# Mutational analysis of a nanobody designed against a Nevskia phage tail assembly protein

The starting design was a 115-residue nanobody (VHH) modelled against a phage tail assembly protein from Nevskia sp., whose sequence here may represent a single domain.

Target sequence: MKTITGTLRDGITISGKTHLEFELREPTTDDLFEAEDEAGTDTPLKFNGAVIARTLVRCGTFNGPFTFQMIRKLTRRDYVTLSNAMKEAEKLGEG

Starting design: QVQLVESGGALVQPGGSLRLSCAASGFTSDDSVMRWYRQAPGKEREWVAGMTFKNGYTSYEDSVKGRFTISRDDARNTVYLQMNSLKPEDTAVYYCNVLDDEDYWGQGTQVTVSS

Co-folded model of the target and the binder:
Amino acid sequence: MKTITGTLRDGITISGKTHLEFELREPTTDDLFEAEDEAGTDTPLKFNGAVIARTLVRCGTFNGPFTFQMIRKLTRRDYVTLSNAMKEAEKLGEG
Amino acid sequence: QVQLVESGGALVQPGGSLRLSCAASGFTSDDSVMRWYRQAPGKEREWVAGMTFKNGYTSYEDSVKGRFTISRDDARNTVYLQMNSLKPEDTAVYYCNVLDDEDYWGQGTQVTVSS
Repeated sequence: MKTITGTLRDGITISGKTHLEFELREPTTDDLFEAEDEAGTDTPLKFNGAVIARTLVRCGTFNGPFTFQMIRKLTRRDYVTLSNAMKEAEKLGEG
Repeated sequence: QVQLVESGGALVQPGGSLRLSCAASGFTSDDSVMRWYRQAPGKEREWVAGMTFKNGYTSYEDSVKGRFTISRDDARNTVYLQMNSLKPEDTAVYYCNVLDDEDYWGQGTQVTVSS
């Protein structure tokens, strides 16, 4: 499975530690279904955020699993960074 | 505050199976993550598996994927780690952890995989 790596500007803070370096994989259909169950389909930003939470493999020293609430705390710029990385992972995983 | 007590550690032969339990008491939020860690002698503590409290989404360290399964029984506030196809390198003290703004740790249970 191919992944995209990158760096967040503001990061994800977990247990008082801020994590910047991420690795993210292509979403599966199951990720989409589970995100739909969690966030619904009426709010695309929340849906996409729930998908990001499932597709983050790690960030800094945090190995997951990531919660939707962790994604809700991102700055907008970092949310966009992760959203773009997910789109790039989808392109790499074509087939 | 959250209190965690592990049990189920034992001596087993390679290829065997073992189920660890972690009894949790106290309150956790929907944001919490339940995790298992292990520490072999002379090594750093390493993450093994995790599960989100709210939706039960699981994640595993690569070397245990397909062999270990994290699960839970909400009615009893117990988290499990089912370990199958055990190998000598799985020998470690296994720790239950809850991440809920802070880390909460149990005292650990010893798993030994040896002939």

Residues are numbered sequentially along each chain, not by an antibody convention. All structures and outcomes were computed, so each verdict reflects a predicted interface and not a laboratory measurement.

The nanobody sat across the target loop running from Phe62 to Thr67. Binder Val33 (CDR1), Thr52 and Tyr57 (both CDR2) gathered around target Pro65, while framework Trp47 rested on target Asn63. Tyr57 also reached target Arg25 and Arg54. Binder Asn55 hydrogen-bonded to target Glu38, and binder Asp31 lay against target Gln69, both partners being in helices. In CDR3, Leu99 packed against target Ile14 and Phe62, and Asp103 hydrogen-bonded to target Ser15.

Each variant was built on the incumbent, the best design up to that point, and compared with it.

## 1. R35F+Y57D

Binder Arg35, in CDR1, only grazed target Phe62 and Gly64. Binder Tyr57 hydrogen-bonded to target Arg25 and the Arg54 backbone, and packed against Arg54 and Pro65. Of the two designs, the incumbent was by far the better predicted binder.

The variant could not be placed with confidence, so its contacts were unknown. It had lost both an aromatic ring and a positive charge facing the target loop, and either mutation could have been responsible.

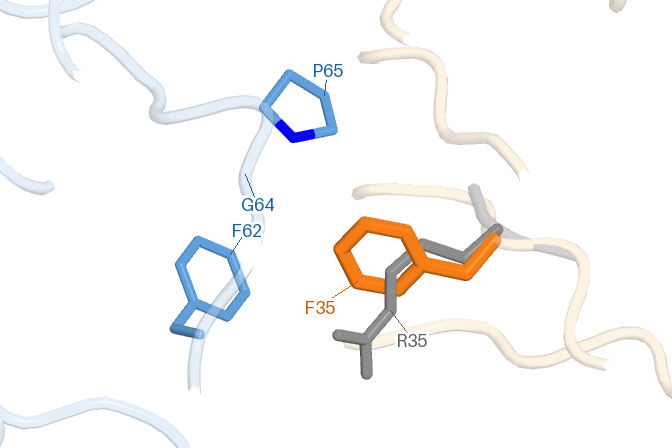
R35F laid onto the earlier design's pose, with the old side chain in gray, the new one in orange and target Phe62, Gly64 and Pro65 in blue. In every panel, a dashed line is a polar contact in that particular model; the text follows the consensus of the predictions, so the two can differ.

## 2. R35H+Y57D

Histidine replaced binder Arg35 at the edge of target Phe62 and Gly64, and aspartate again replaced Tyr57 beside target Arg25, Arg54 and Pro65. Modelling suggested that the pair greatly loosened binding relative to the incumbent.

No reliable pose emerged. Aspartate might seem a natural partner for the target's arginines, but it is short and offers little surface to a proline. This made the shared Y57D a suspect, although both variants also lacked Arg35.

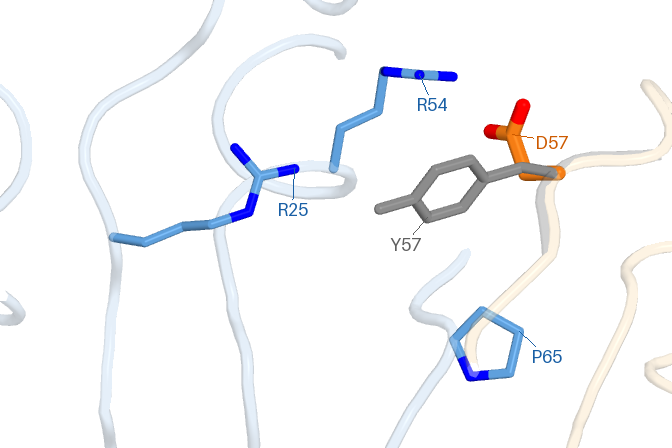
Y57D laid onto the earlier design's pose, with target Arg25, Arg54 and Pro65.

## 3. S59T

Binder Ser59, in CDR2, made only glancing contact with target Asn63 and Pro65. With S59T, predicted affinity climbed, and the variant became the incumbent.

Thr59 packed against target Pro65. Threonine keeps the hydroxyl of serine and adds a methyl group, which probably supplied more nonpolar surface against the proline ring.

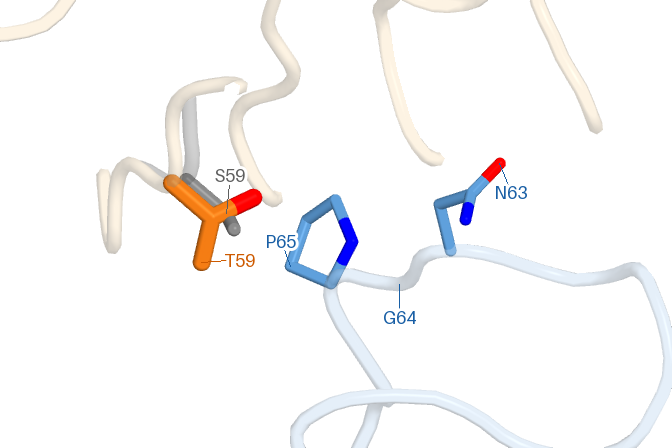
S59T with target Asn63, Gly64 and Pro65.

## 4. D101S

Binder Asp101, in CDR3, lightly brushed target Ser15. The D101S form was predicted to perform on a par with the incumbent and was not carried forward.

Ser101 touched target Ser15 just as lightly. The negative charge at this peripheral position apparently contributed little.

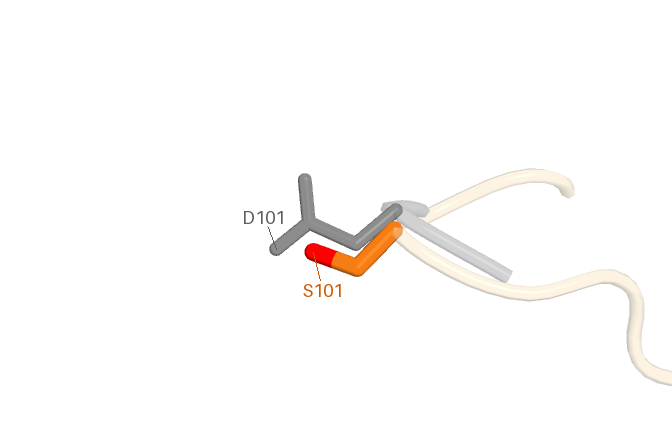
D101S, with no target residue close enough to be drawn.

## 5. D103K

Binder Asp103, further along CDR3, hydrogen-bonded to target Ser15. On substitution with lysine, predicted binding deteriorated sharply.

Lys103 kept no consistent contact with the target. A new hydrogen bond between binder Arg35 and the target Gly64 backbone evidently did not compensate. A short carboxylate is a good acceptor for a serine hydroxyl, and the long, positive lysine probably could not fill that role.

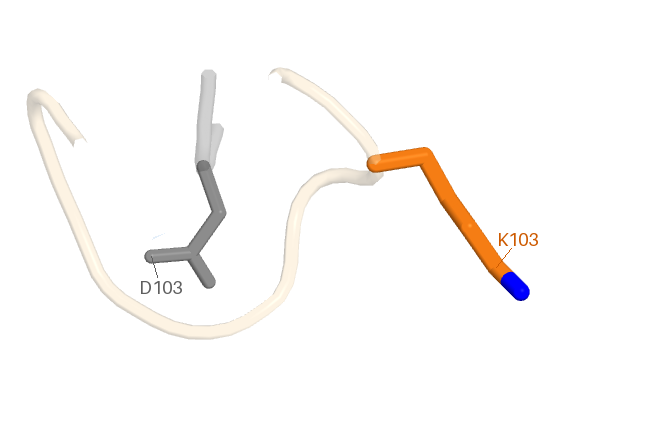
D103K, with the old binder laid onto the new pose and no target residue close enough to be drawn.

## 6. D103Y

Tyrosine next replaced binder Asp103, the hydrogen-bond partner of target Ser15. Between this variant and the incumbent, the prediction strongly favored the incumbent.

Tyr103 lay against target Ser15 without the hydrogen bond. Contact alone therefore seemed insufficient, suggesting that this polar site needed a suitably placed acceptor more than added bulk.

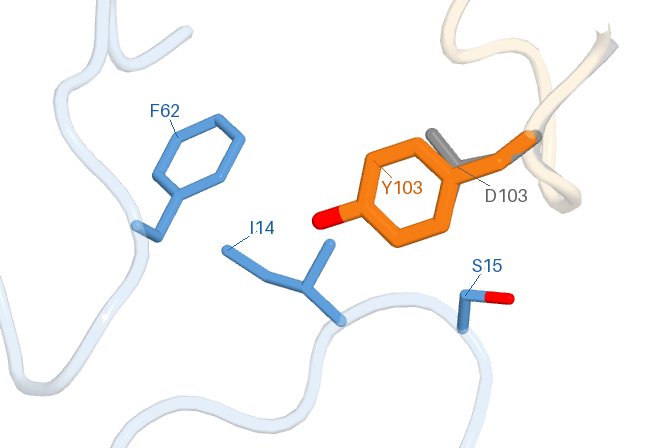
D103Y with target Ile14, Ser15 and Phe62.

## 7. D31R+G50N

Binder Asp31, in CDR1, rested on target Gln69, and Gly50, in CDR2, just reached target Pro65. The calculation indicated that D31R+G50N bound much more loosely than the incumbent.

The model found no dependable pose. Asparagine may have crowded the space that glycine left beside the proline, or the charge reversal may have been unfavorable near target Arg72. The two effects could not be separated.

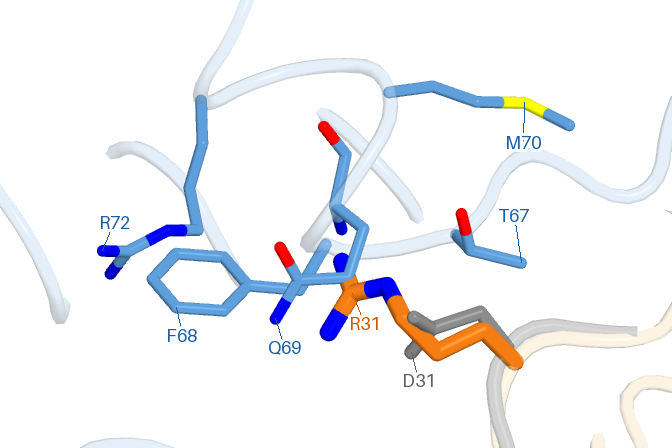
D31R laid onto the earlier design's pose, with target Thr67, Phe68, Gln69, Met70 and Arg72.

## 8. R35W

Binder Arg35, which skimmed target Phe62 and Gly64, was changed on its own to tryptophan. Predicted affinity fell steeply.

The variant's placement was uncertain, and the sparse contacts of Arg35 did not explain so large a loss. One possibility was that a rigid ring fitted poorly where the flexible arginine lay. That would also be consistent with the phenylalanine and histidine variants, and it meant their losses could not be assigned to Y57D alone.

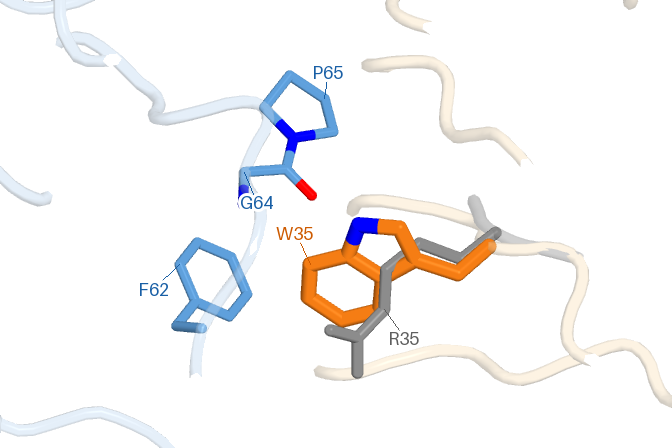
R35W laid onto the earlier design's pose, with target Phe62, Gly64 and Pro65.

## 9. Y57R+L99Y

Binder Tyr57 engaged target Arg25, Arg54 and Pro65, while Leu99, in CDR3, packed against target Ile14 and Phe62. The Y57R+L99Y form performed far worse than the incumbent in the prediction.

Arg57 still lay against target Arg54, now bringing like charges together, and hydrogen-bonded to the Phe66 backbone, but no longer packed on Pro65. Tyr99 met target Ile14, Ser15 and Met70 and left Phe62. Binder Asp101 gained a salt bridge to target Lys73. Repulsion and the lost hydrophobic packing plausibly outweighed these additions, though neither mutation was isolated here.

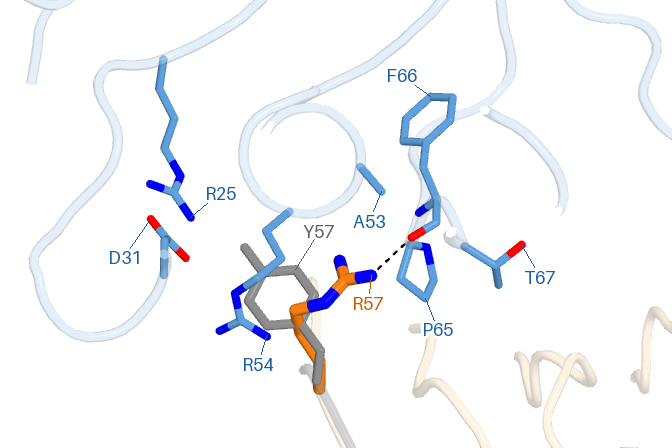
Y57R with target Arg25, Arg54, Pro65 and Phe66.

## 10. Y57Q+T59S

Glutamine replaced binder Tyr57, which had touched target Arg25, Arg54 and Pro65, and Thr59, also against Pro65, reverted to serine. In the model, binding deteriorated markedly.

Gln57 packed against target Arg54 and Pro65 without the tyrosine's hydrogen bonds, and Ser59 still met Pro65. The reversion undid an earlier gain and probably explained part of the loss. The remainder could have reflected either the missing ring or the missing hydrogen bonds at position 57.

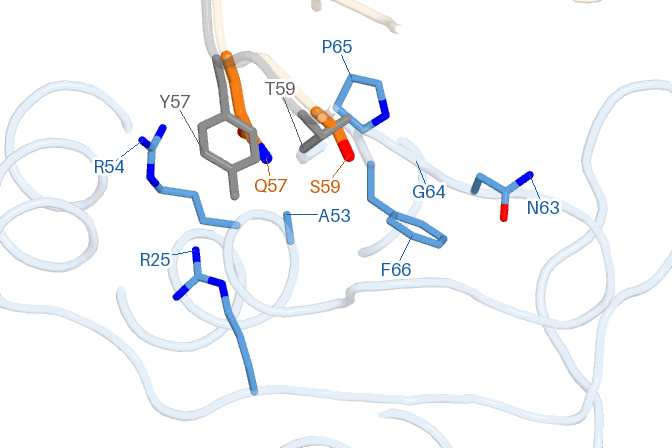
Y57Q+T59S with target Arg25, Arg54, Asn63 and Pro65.

## 11. M34L+Y57F

Binder Met34, in CDR1, had no persistent contact with the target. Tyr57 hydrogen-bonded to target Arg25 and the Arg54 backbone and packed against Arg54 and Pro65. Of the two designs, the better predicted binder was the variant, which became the incumbent with Thr59 retained.

Phe57 kept the packing but not the hydrogen bonds, which were thus dispensable in this background. An aromatic face suits both a proline ring and an arginine side chain. Leu34 likewise stayed off the target; this position usually points into the nanobody core and might have acted indirectly. The gain could not be credited to either mutation alone.

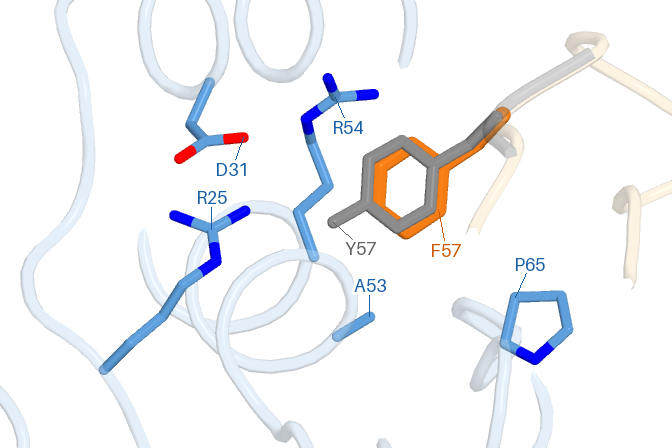
Y57F with target Arg25, Ala53, Arg54 and Pro65.

## 12. F57L

Binder Phe57 packed against target Arg54 and Pro65. The modelled complex suggested that leucine here loosened binding considerably relative to the incumbent.

Leu57 touched the same residues, so the contact pattern did not explain the loss. Hydrophobicity alone appeared inadequate. A broad, flat ring probably covered the arginine and proline better, in keeping with the aspartate, arginine and glutamine variants.

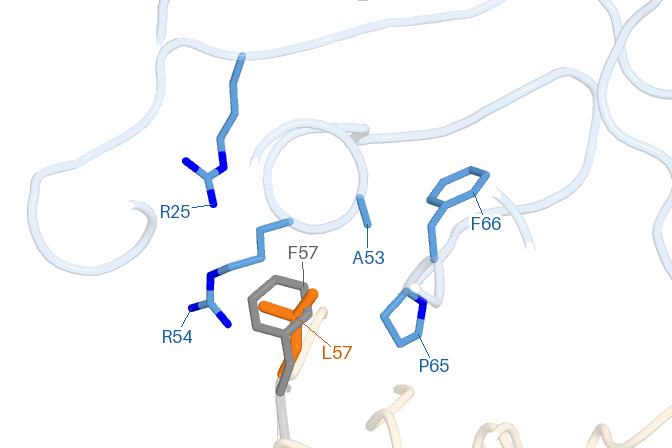
F57L with target Arg25, Arg54, Pro65 and Phe66.

## 13. L99K

Binder Leu99 sat against target Ile14, in a strand, and Phe62, in the loop. When it was changed to lysine, computed affinity dropped sharply.

The nanobody adopted a different pose, in which Lys99 had no lasting contact with the target. A charged amine is costly to bury against nonpolar side chains, which probably destabilized the original arrangement.

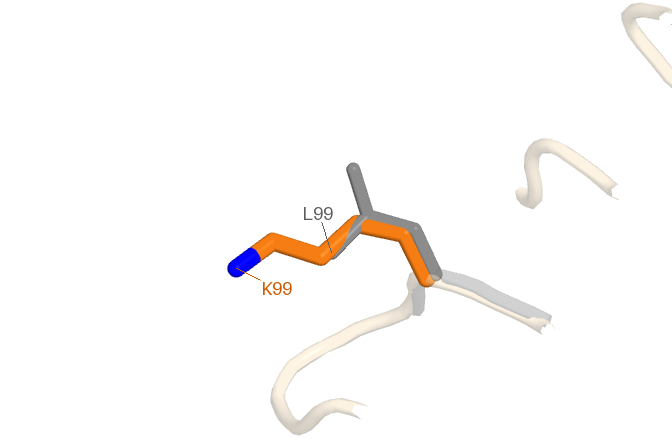
L99K, with the old binder laid onto the new pose and no target residue close enough to be drawn.

## 14. L99Y

Tyrosine was introduced alone at binder position 99, where leucine contacted target Ile14 and Phe62. This form was predicted to perform much worse than the incumbent.

No trustworthy pose was obtained. Together with the lysine and Y57R+L99Y variants, the result suggested that the patch suited a compact aliphatic side chain, and that tyrosine was too large or too polar.

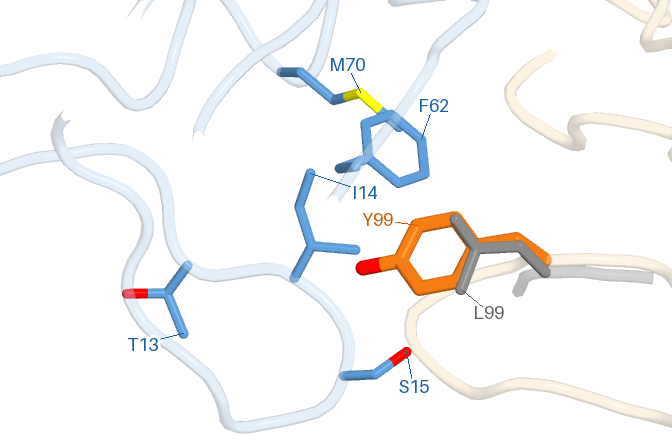
L99Y with target Ile14, Ser15, Phe62 and Met70.

## 15. D103S

Serine replaced binder Asp103, which still hydrogen-bonded to target Ser15. Predicted binding deteriorated, though less severely than in the earlier lysine and tyrosine comparisons.

Ser103 made no stable target contact, while binder Asp101 gained a backbone hydrogen bond with target Ser15. That bond, or the small size of serine, may have softened the loss. All three replacements pointed to a preference for the carboxylate.

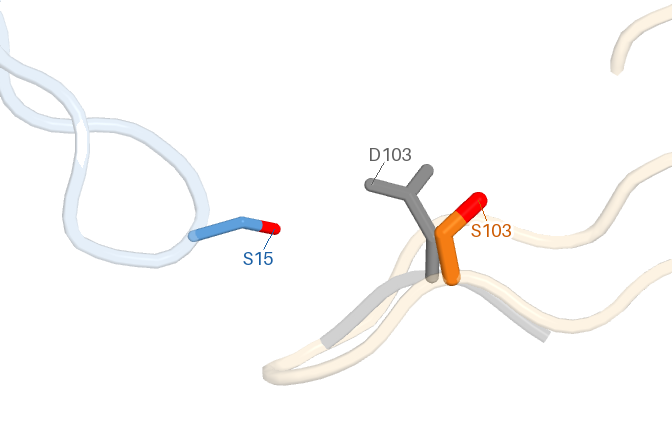
D103S with target Ser15.

## 16. G50N+N55S

In CDR2, binder Gly50 lay at the fringe of target Pro65, and Asn55 hydrogen-bonded to target Glu38. The incumbent was a far better predicted binder than G50N+N55S.

The variant could not be positioned reliably. Both variants carrying G50N behaved this way, consistent with crowding near the proline, but the mutation was never tested alone. The shorter serine might also have failed to reach target Glu38.

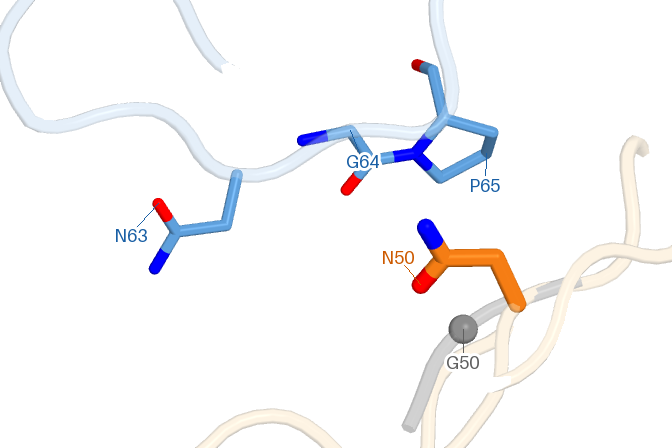
G50N with target Asn63, Gly64 and Pro65.

## Final design and the target's preferences

The best design overall was M34L+Y57F+S59T. It had a confidently modelled interface and was predicted to bind far better than the starting design.

Final design: QVQLVESGGALVQPGGSLRLSCAASGFTSDDSVLRWYRQAPGKEREWVAGMTFKNGFTTYEDSVKGRFTISRDDARNTVYLQMNSLKPEDTAVYYCNVLDDEDYWGQGTQVTVSS

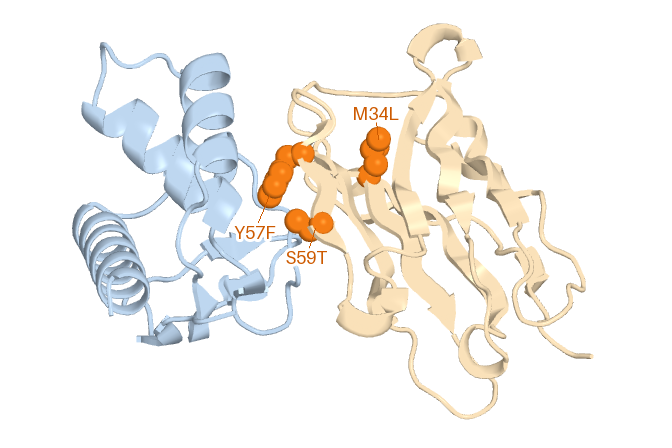
The whole final complex, with the target in pale blue, the binder in pale orange and side chains that differ from the start as orange spheres.

The predictions favored close packing around target Pro65, supplied by binder Val33, Thr52, Phe57 and Thr59. Position 57 appeared to need an aromatic ring against target Arg54 and Pro65, with the hydroxyl optional, and position 59 did better with threonine than with serine. In CDR3, the models preferred a compact hydrophobe, Leu99, against target Ile14 and Phe62, and a short acidic acceptor, Asp103, for target Ser15. Position 101 tolerated serine. Binder Asp31, Trp47 and Asn55 completed the interface at target Gln69, Asn63 and Glu38, but their individual contributions were not established, nor was that of Leu34.

The predictions argued against nonaromatic residues at binder position 57, lysine or tyrosine at 99, and removal of the carboxylate at 103. They also disfavored tryptophan at 35 and, less certainly, other rings there or asparagine at 50, even though the original residues at both positions scarcely contacted the target.